# Side-chain replacements in a minibinder against an IS3 family transposase

The target was an IS3 family transposase from Gammaproteobacteria, represented by a sequence that may cover only one domain.

Target sequence: MTNKEVLMNSKRYPEEFKIEAVKQVTEKGHSVADVANRLGTTTHSLYAWIKRYGPDSSQYQAQSDESAEIRRLKKELQRVTEERDILKKAAVYFASQSD

Starting binder, 81 residues in three helices: SFELINQLITLKIEADIAMAHLFAATDKKVIRYYRREIMRIYNEISKVRRELRAEFIKDGGFTPREAEILVNIIAREIGLQ

In silico complex, binder last:
Amino acid sequence: MTNKEVLMNSKRYPEEFKIEAVKQVTEKGHSVADVANRLGTTTHSLYAWIKRYGPDSSQYQAQSDESAEIRRLKKELQRVTEERDILKKAAVYFASQSD
Amino acid sequence: SFELINQLITLKIEADIAMAHLFAATDKKVIRYYRREIMRIYNEISKVRRELRAEFIKDGGFTPREAEILVNIIAREIGLQ
Repeated sequence: MTNKEVLMNSKRYPEEFKIEAVKQVTEKGHSVADVANRLGTTTHSLYAWIKRYGPDSSQYQAQSDESAEIRRLKKELQRVTEERDILKKAAVYFASQSD
Repeated sequence: SFELINQLITLKIEADIAMAHLFAATDKKVIRYYRREIMRIYNEISKVRRELRAEFIKDGGFTPREAEILVNIIAREIGLQ
């Protein structure tokens, strides 16, 4: 494929594959170079995936600020409430699927 | 939908096994084989996740947003997130 380098560089890997590649570094302790080499991708891509999907991707901890903590807790409560409501609906659905 | 969930579980197990083989291998031909196998498995996982979401919308009465959240919850429990 002749315009292949653009397409290959922009071609998405499945998100689950990228998450798993990151886990090989962050959880299994393999080096970035080793993981990239064995999976057939670049260290540049893997560093980008670590930034996006790694353990620090959304969890920078600032010193505690009560107003910021209250906002964070309200957002978390909203998320958990939404998931709880969806799981209640799913429980009814899966109960109707029990064969 | 139980069938699709079982497919995801099976695929994750196969992926973990293939990944273990990949990192234990020293022969370039074996590494290349499992590299391709892992990519095939994760492409299939992505496909089955989309099918599962579609089934929740079509058969389960979930909105697209609800179905997305539910599939993500299931994927997390399987170890795909």

The site lay mainly in the target's N-terminal helices and loops, where Y13, P14, F17, V35 and L39 offered nonpolar surface among the charged E16, E20, K23 and R38. Binder helices 1 and 2 covered this region, while helix 3 and the binder's N-terminus met the target's long C-terminal helix.

All structures and binding effects described here came from computation, not experiment. Each variant was made from and compared with the reference, the best design up to that point. Residues belong to the binder unless assigned to the target.

## Helix 1 and the surface around target R38

Variant 1 combined L22Y, A25Y, R50D and F62E, and predicted affinity fell sharply. In the reference, L22 rested against target R38 and L39, the backbones of L22 and A25 hydrogen-bonded to target R38, and F62 covered target K89, A90 and Y93. R50 had no stable partner. The variant could not be placed reliably, so crowding by the tyrosines and loss of the ring at position 62 remained only possible causes.

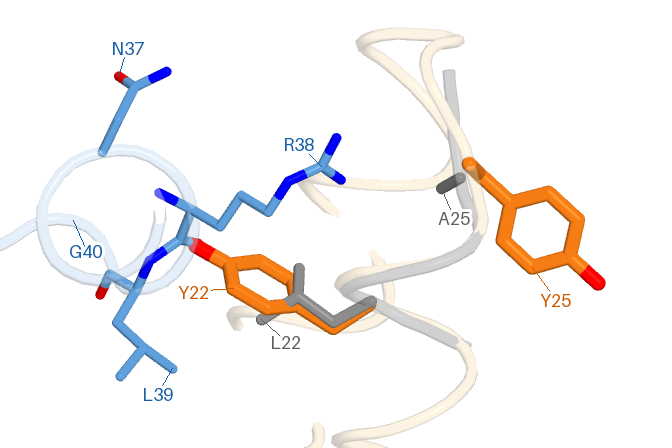
L22Y and A25Y are laid onto the earlier pose near target N37 to G40, with old side chains gray, new ones orange and target residues blue. Dashes in these pictures mark polar contacts in a single prediction; the discussion ignores those that don't recur across predictions.

Variant 2, with H21K, F23M and N43Y, left predicted affinity about the same. M23 kept the phenylalanine's contacts with target H30, V35 and R38 but not with target Q24. Y43 lay against target P14, which the asparagine had only grazed, and hydrogen-bonded to the backbone of target R12. Position 21 made no lasting contact. Gains and losses may have offset each other, and the starting design remained the reference.

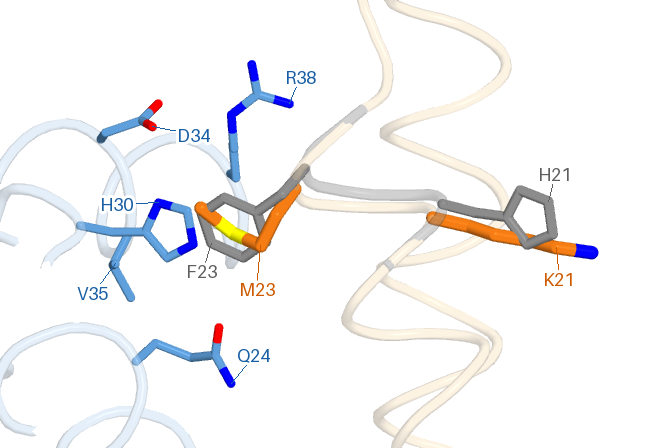
F23M and H21K are shown with target Q24, H30, V35 and R38.

M19F, A24E, R49K and R76K, in variant 3, produced no clear change in predicted binding and were not kept. F19 added target E20 to the methionine's contacts with target Q24 and L39, and K49 preserved the salt bridge to target E16. The shorter K76 lost the arginine's bridge to target E83, while position 24 stayed unengaged.

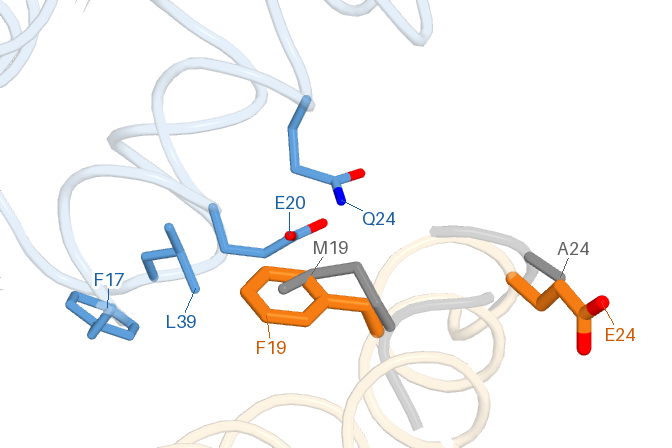
M19F and A24E are shown with target F17, E20, Q24 and L39.

## Polar contacts across the three helices

Variant 4 carried F2M, D16Q, R49K and I69K and was predicted to weaken binding. In the reference, F2 touched target F94 and Q97, I69 touched target E82 and I86, and D16 sat near the like charge of target E20. No dependable model of the new complex emerged. Any relief from neutralizing D16 may have been outweighed by poorer nonpolar packing at positions 2 and 69.

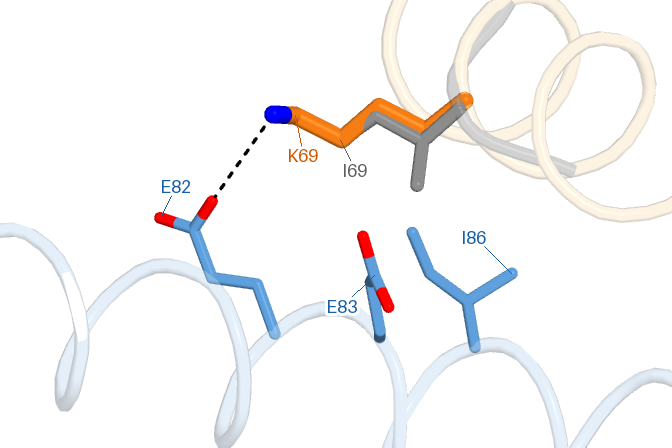
I69K is shown beside target E82, E83 and I86.

With S1V, K12R, R35I and L80R in variant 5, predicted affinity fell. R35 had hydrogen-bonded to the backbone of target N37 and R38, which an isoleucine side chain cannot do. K12 had paired with target E20, S1 had touched target Y93, and L80 had been marginal. Losing the R35 bonds was a plausible cause, although the variant's binding geometry was unresolved.

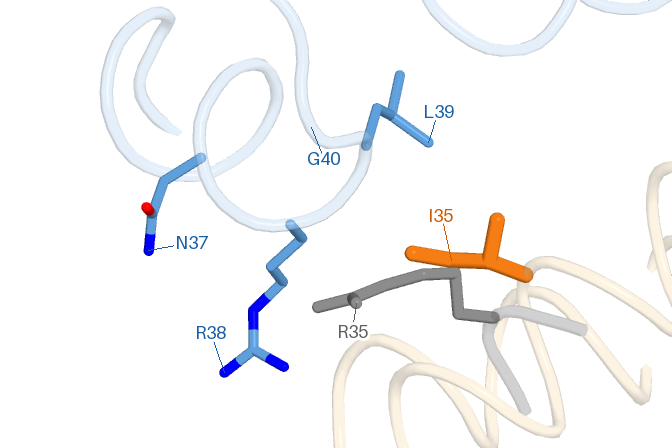
R35I is shown with target N37, R38, L39 and G40.

Variant 6 introduced L22Y, F56G, E66D and Q81I, which together were predicted to weaken binding greatly. Glycine removed a ring that had lain against target Y93 and F94, and it also tends to destabilize helices. Aspartate shortened a side chain that had reached target I86 and K89, whereas Q81 had made little contact. The complex was again uncertain. Both variants containing L22Y had fared badly, suggesting limited room beside target R38 and L39, but neither isolated that replacement.

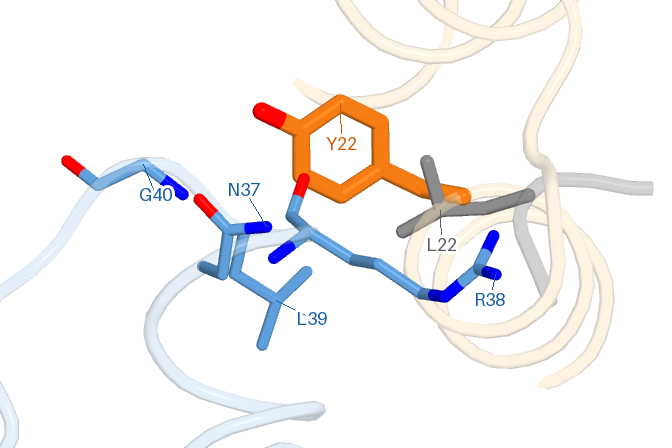
L22Y is laid onto the earlier pose beside target N37 to G40.

## The binder's ends, position 66 and the loop at target P14

For variant 7, comprising F2Y, S46K, E66L and G79D, predicted affinity was essentially unchanged. K46 gained packing against target P14, and D79 added a salt bridge to target K23. Conversely, Y2 kept target F94 but lost target Q97, L66 kept target I86 but gave up the bridge to target K89, and I69 left target E82. None of these replacements was retained.

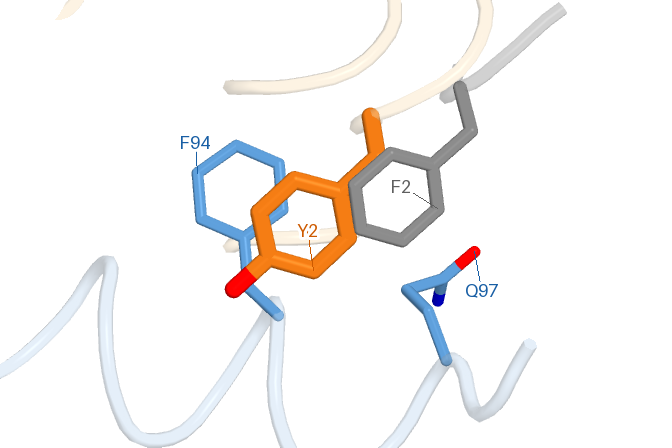
F2Y is shown with target F94 and Q97.

Variant 8 combined S1N, I5S, N43Y and E66Y, and predicted affinity rose sharply. Y43 again met target P14 and the backbone of target R12; aromatic rings generally stack well against proline. Y66 lay against target I86 without the glutamate's salt bridge. Other contacts receded: position 1 left target Y93, position 5 left target F94, G61 lost its hydrogen bond to target K89, and I69 lost target E82.

Y43 supplied the evident new interactions, but it had done so in variant 2 without net benefit, so the contacts did not fully explain the gain. All four replacements entered the new reference.

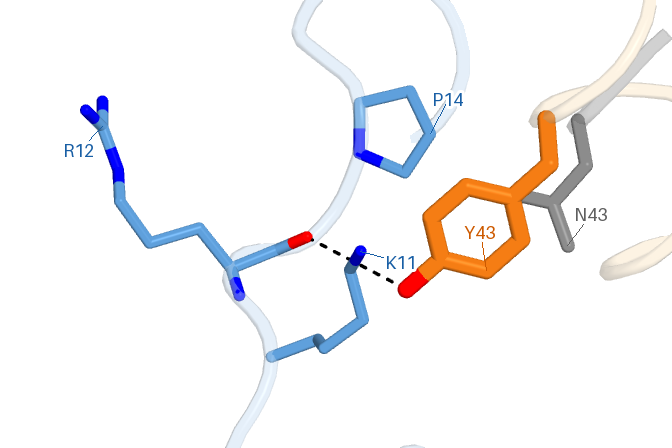
N43Y is shown beside target K11, R12 and P14.

## Positions 19 and 23 around target Q24

M19F, F23M, R49K and I69V, making up variant 9, were predicted to strengthen binding. F19 spanned target E20, Q24 and L39. M23 gave up target Q24 but retained target H30, V35 and R38 and gained a backbone hydrogen bond to that arginine, against which I31 also packed. K49 and V69 kept their partners, target E16 and I86.

A broader ring at 19 and a flexible chain at 23 may have seated helix 1 better. Each had appeared separately in a neutral variant, however, so any benefit seemed to depend on context. This variant became the reference.

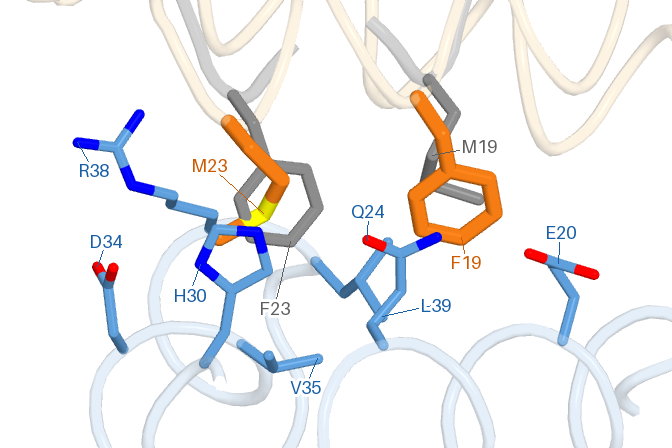
F23M and M19F are shown with target E20, Q24, H30, V35, R38 and L39.

Variant 10 carried M23H, Y66V and Q81W and showed a large fall in predicted affinity. H23 hydrogen-bonded to target Q24 and still touched target H30, but lost target V35 and R38. V66 scarcely reached target I86, and the bridge from K12 to target E20 disappeared. The new hydrogen bonds, including one from the W81 backbone to target K23, apparently did not compensate.

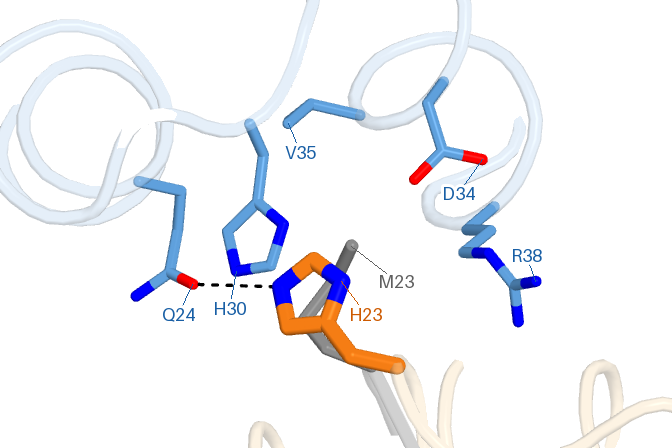
M23H is shown among target Q24, H30, V35 and R38.

In variant 11, M23F, M39R, Y66E and R76K were predicted to weaken binding substantially. M39 had nestled against target Y13 and F17; R39 lost both and brought a positive charge near target R12, a likely penalty. F23 touched more of the target than methionine had but lacked the backbone bond to target R38. Although E66 restored the bridge to target K89, those from positions 12 and 76 to target E20 and E83 were lost, as was L70's contact with target I86.

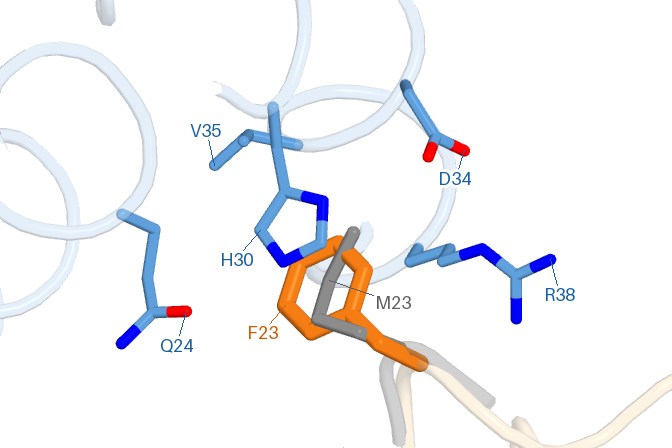
M23F is shown with target Q24, H30, D34, V35 and R38.

With N1T, F19T, A24Q and I38V in variant 12, predicted affinity fell steeply. The small, polar T19 retained target Q24 but no longer reached target E20 or L39. V38 still met target F17, positions 1 and 24 remained peripheral, and F2 gained target Q97. Reduced coverage at position 19 was the most visible explanation, though the shorter V38 could have contributed.

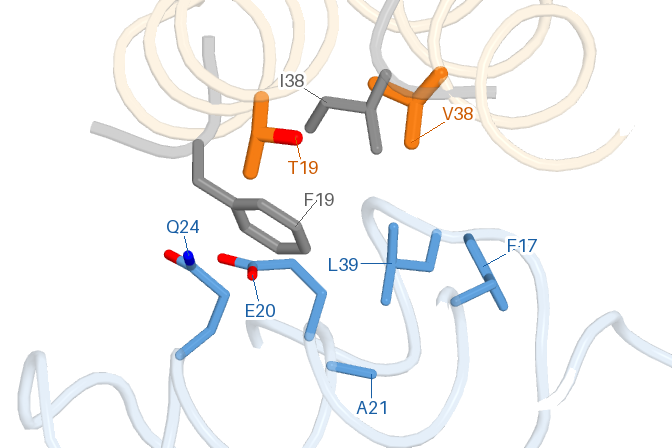
F19T and I38V are shown with target F17, E20, Q24 and L39.

## Helix 2, the following loop and the C-terminal tail

Variant 13, containing I45V, F62L, Y66H and L80F, was predicted to weaken binding. V45 lost target E16, and L62 lost target K89 and A90, consistent with smaller side chains falling short of their partners. H66 stayed against target I86. F80 gained target E16 and Y42 gained target P14, but the G79 backbone no longer bonded to target K23. Variant 9 remained the reference.

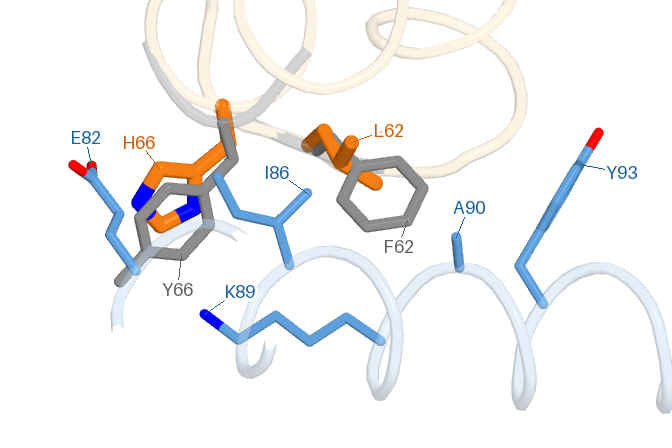
Y66H and F62L are shown with target I86, K89, A90 and Y93.

Variant 14 introduced H21K, K49H and Q81M, and predicted affinity rose. The M81 backbone hydrogen-bonded to target K23, which the glutamine had only brushed. H49 exchanged a salt bridge with target E16 for a hydrogen bond, and K21 had no steady partner. The binder also shifted, separating F56, R65 and Y66 from target F94, E82 and I86, respectively.

The added bond may have secured the tail, but W81 had made the same bond in variant 10, and the contacts alone did not account for the improvement. All three replacements were carried into the new reference.

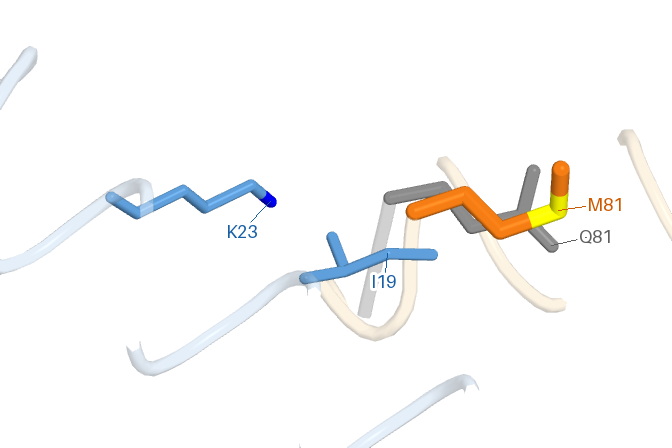
Q81M is shown near target I19 and K23, with the old binder laid onto the new pose.

R32K, R35Q, Y42F and M81A, in variant 15, were predicted to weaken binding. Q35 still bonded to the backbone of target R38 but lost target N37 and G40, suggesting that arginine's reach mattered. A81 lost the bond to target K23. F42 preserved packing against target E16, F17 and E20, and position 32 stayed out of steady contact. As the pose shifted, M23 gained target D34 and K12 lost its bridge to target E20.

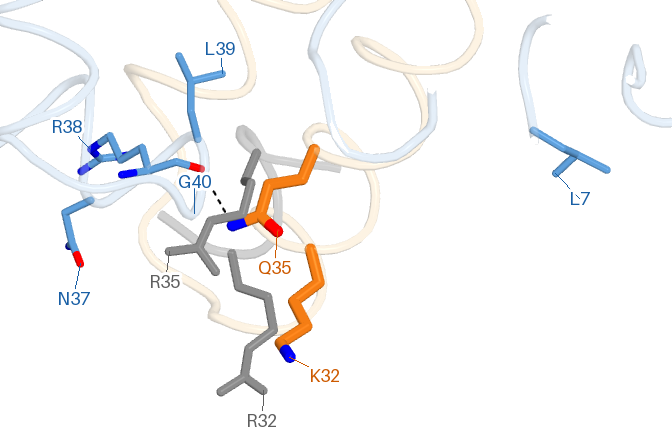
R35Q and R32K are shown with target L7 and N37 to G40.

Variant 16 combined M23F, Y43R, S46D and H49R, and predicted affinity fell markedly. Y43 and S46 had both rested on target P14; R43 hardly reached it, and D46 placed a negative charge near target E16, probably causing repulsion. F23 again lacked the backbone bond to target R38. R49 restored a salt bridge to target E16 and F19 gained target F17, but in the altered pose I45 lost target E16 and M81 lost its bond to target K23.

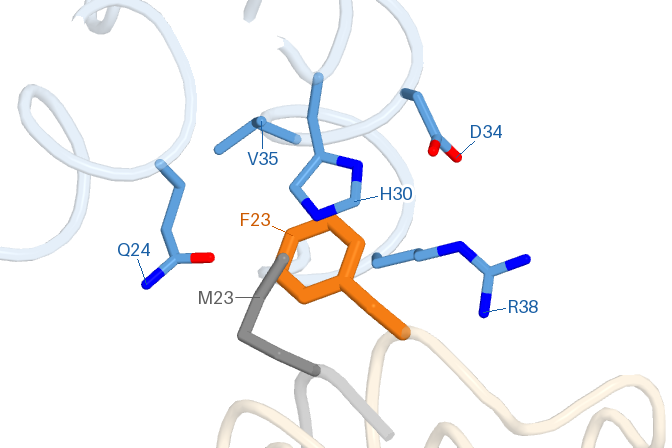
M23F is shown beside target Q24, H30, V35 and R38.

## The interface as a whole

Variant 14 was the best design, with much higher predicted affinity than the start and a confidently modelled interface. It carried S1N, I5S, M19F, H21K, F23M, N43Y, R49H, E66Y, I69V and Q81M.

Final sequence: NFELSNQLITLKIEADIAFAKLMAATDKKVIRYYRREIMRIYYEISKVHRELRAEFIKDGGFTPRYAEVLVNIIAREIGLM

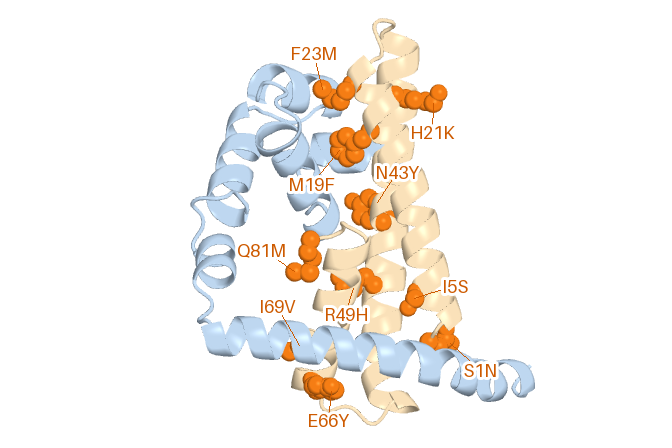
The final complex is shown with the target pale blue, the binder pale orange and side chains that differ from the start as orange spheres.

Because replacements always came in groups, preferences at single positions were inferences. The predictions favored close nonpolar coverage of the target's N-terminal region: an aromatic ring at 19, leucine at 22 and flexible methionine at 23 across target Q24, H30, V35, R38 and L39; hydrophobic I38, M39 and Y42 around target F17; and tyrosine at 43 against target P14.

Around that patch, they favored a long hydrogen-bond donor at 35, a positive charge at 12 for target E20, a polar partner at 49 for target E16, and backbone bonds to target R38 and K23. Contacts with the target's C-terminal helix were more changeable, ending with L70 and I73 against target L77.

The changes to avoid, judging by the variants with lower predicted affinity, were added bulk at 22, small or polar residues at 19, a return to a ring at 23, shorter side chains at 35, and new like charges at 39 and 46 facing target R12 and E16.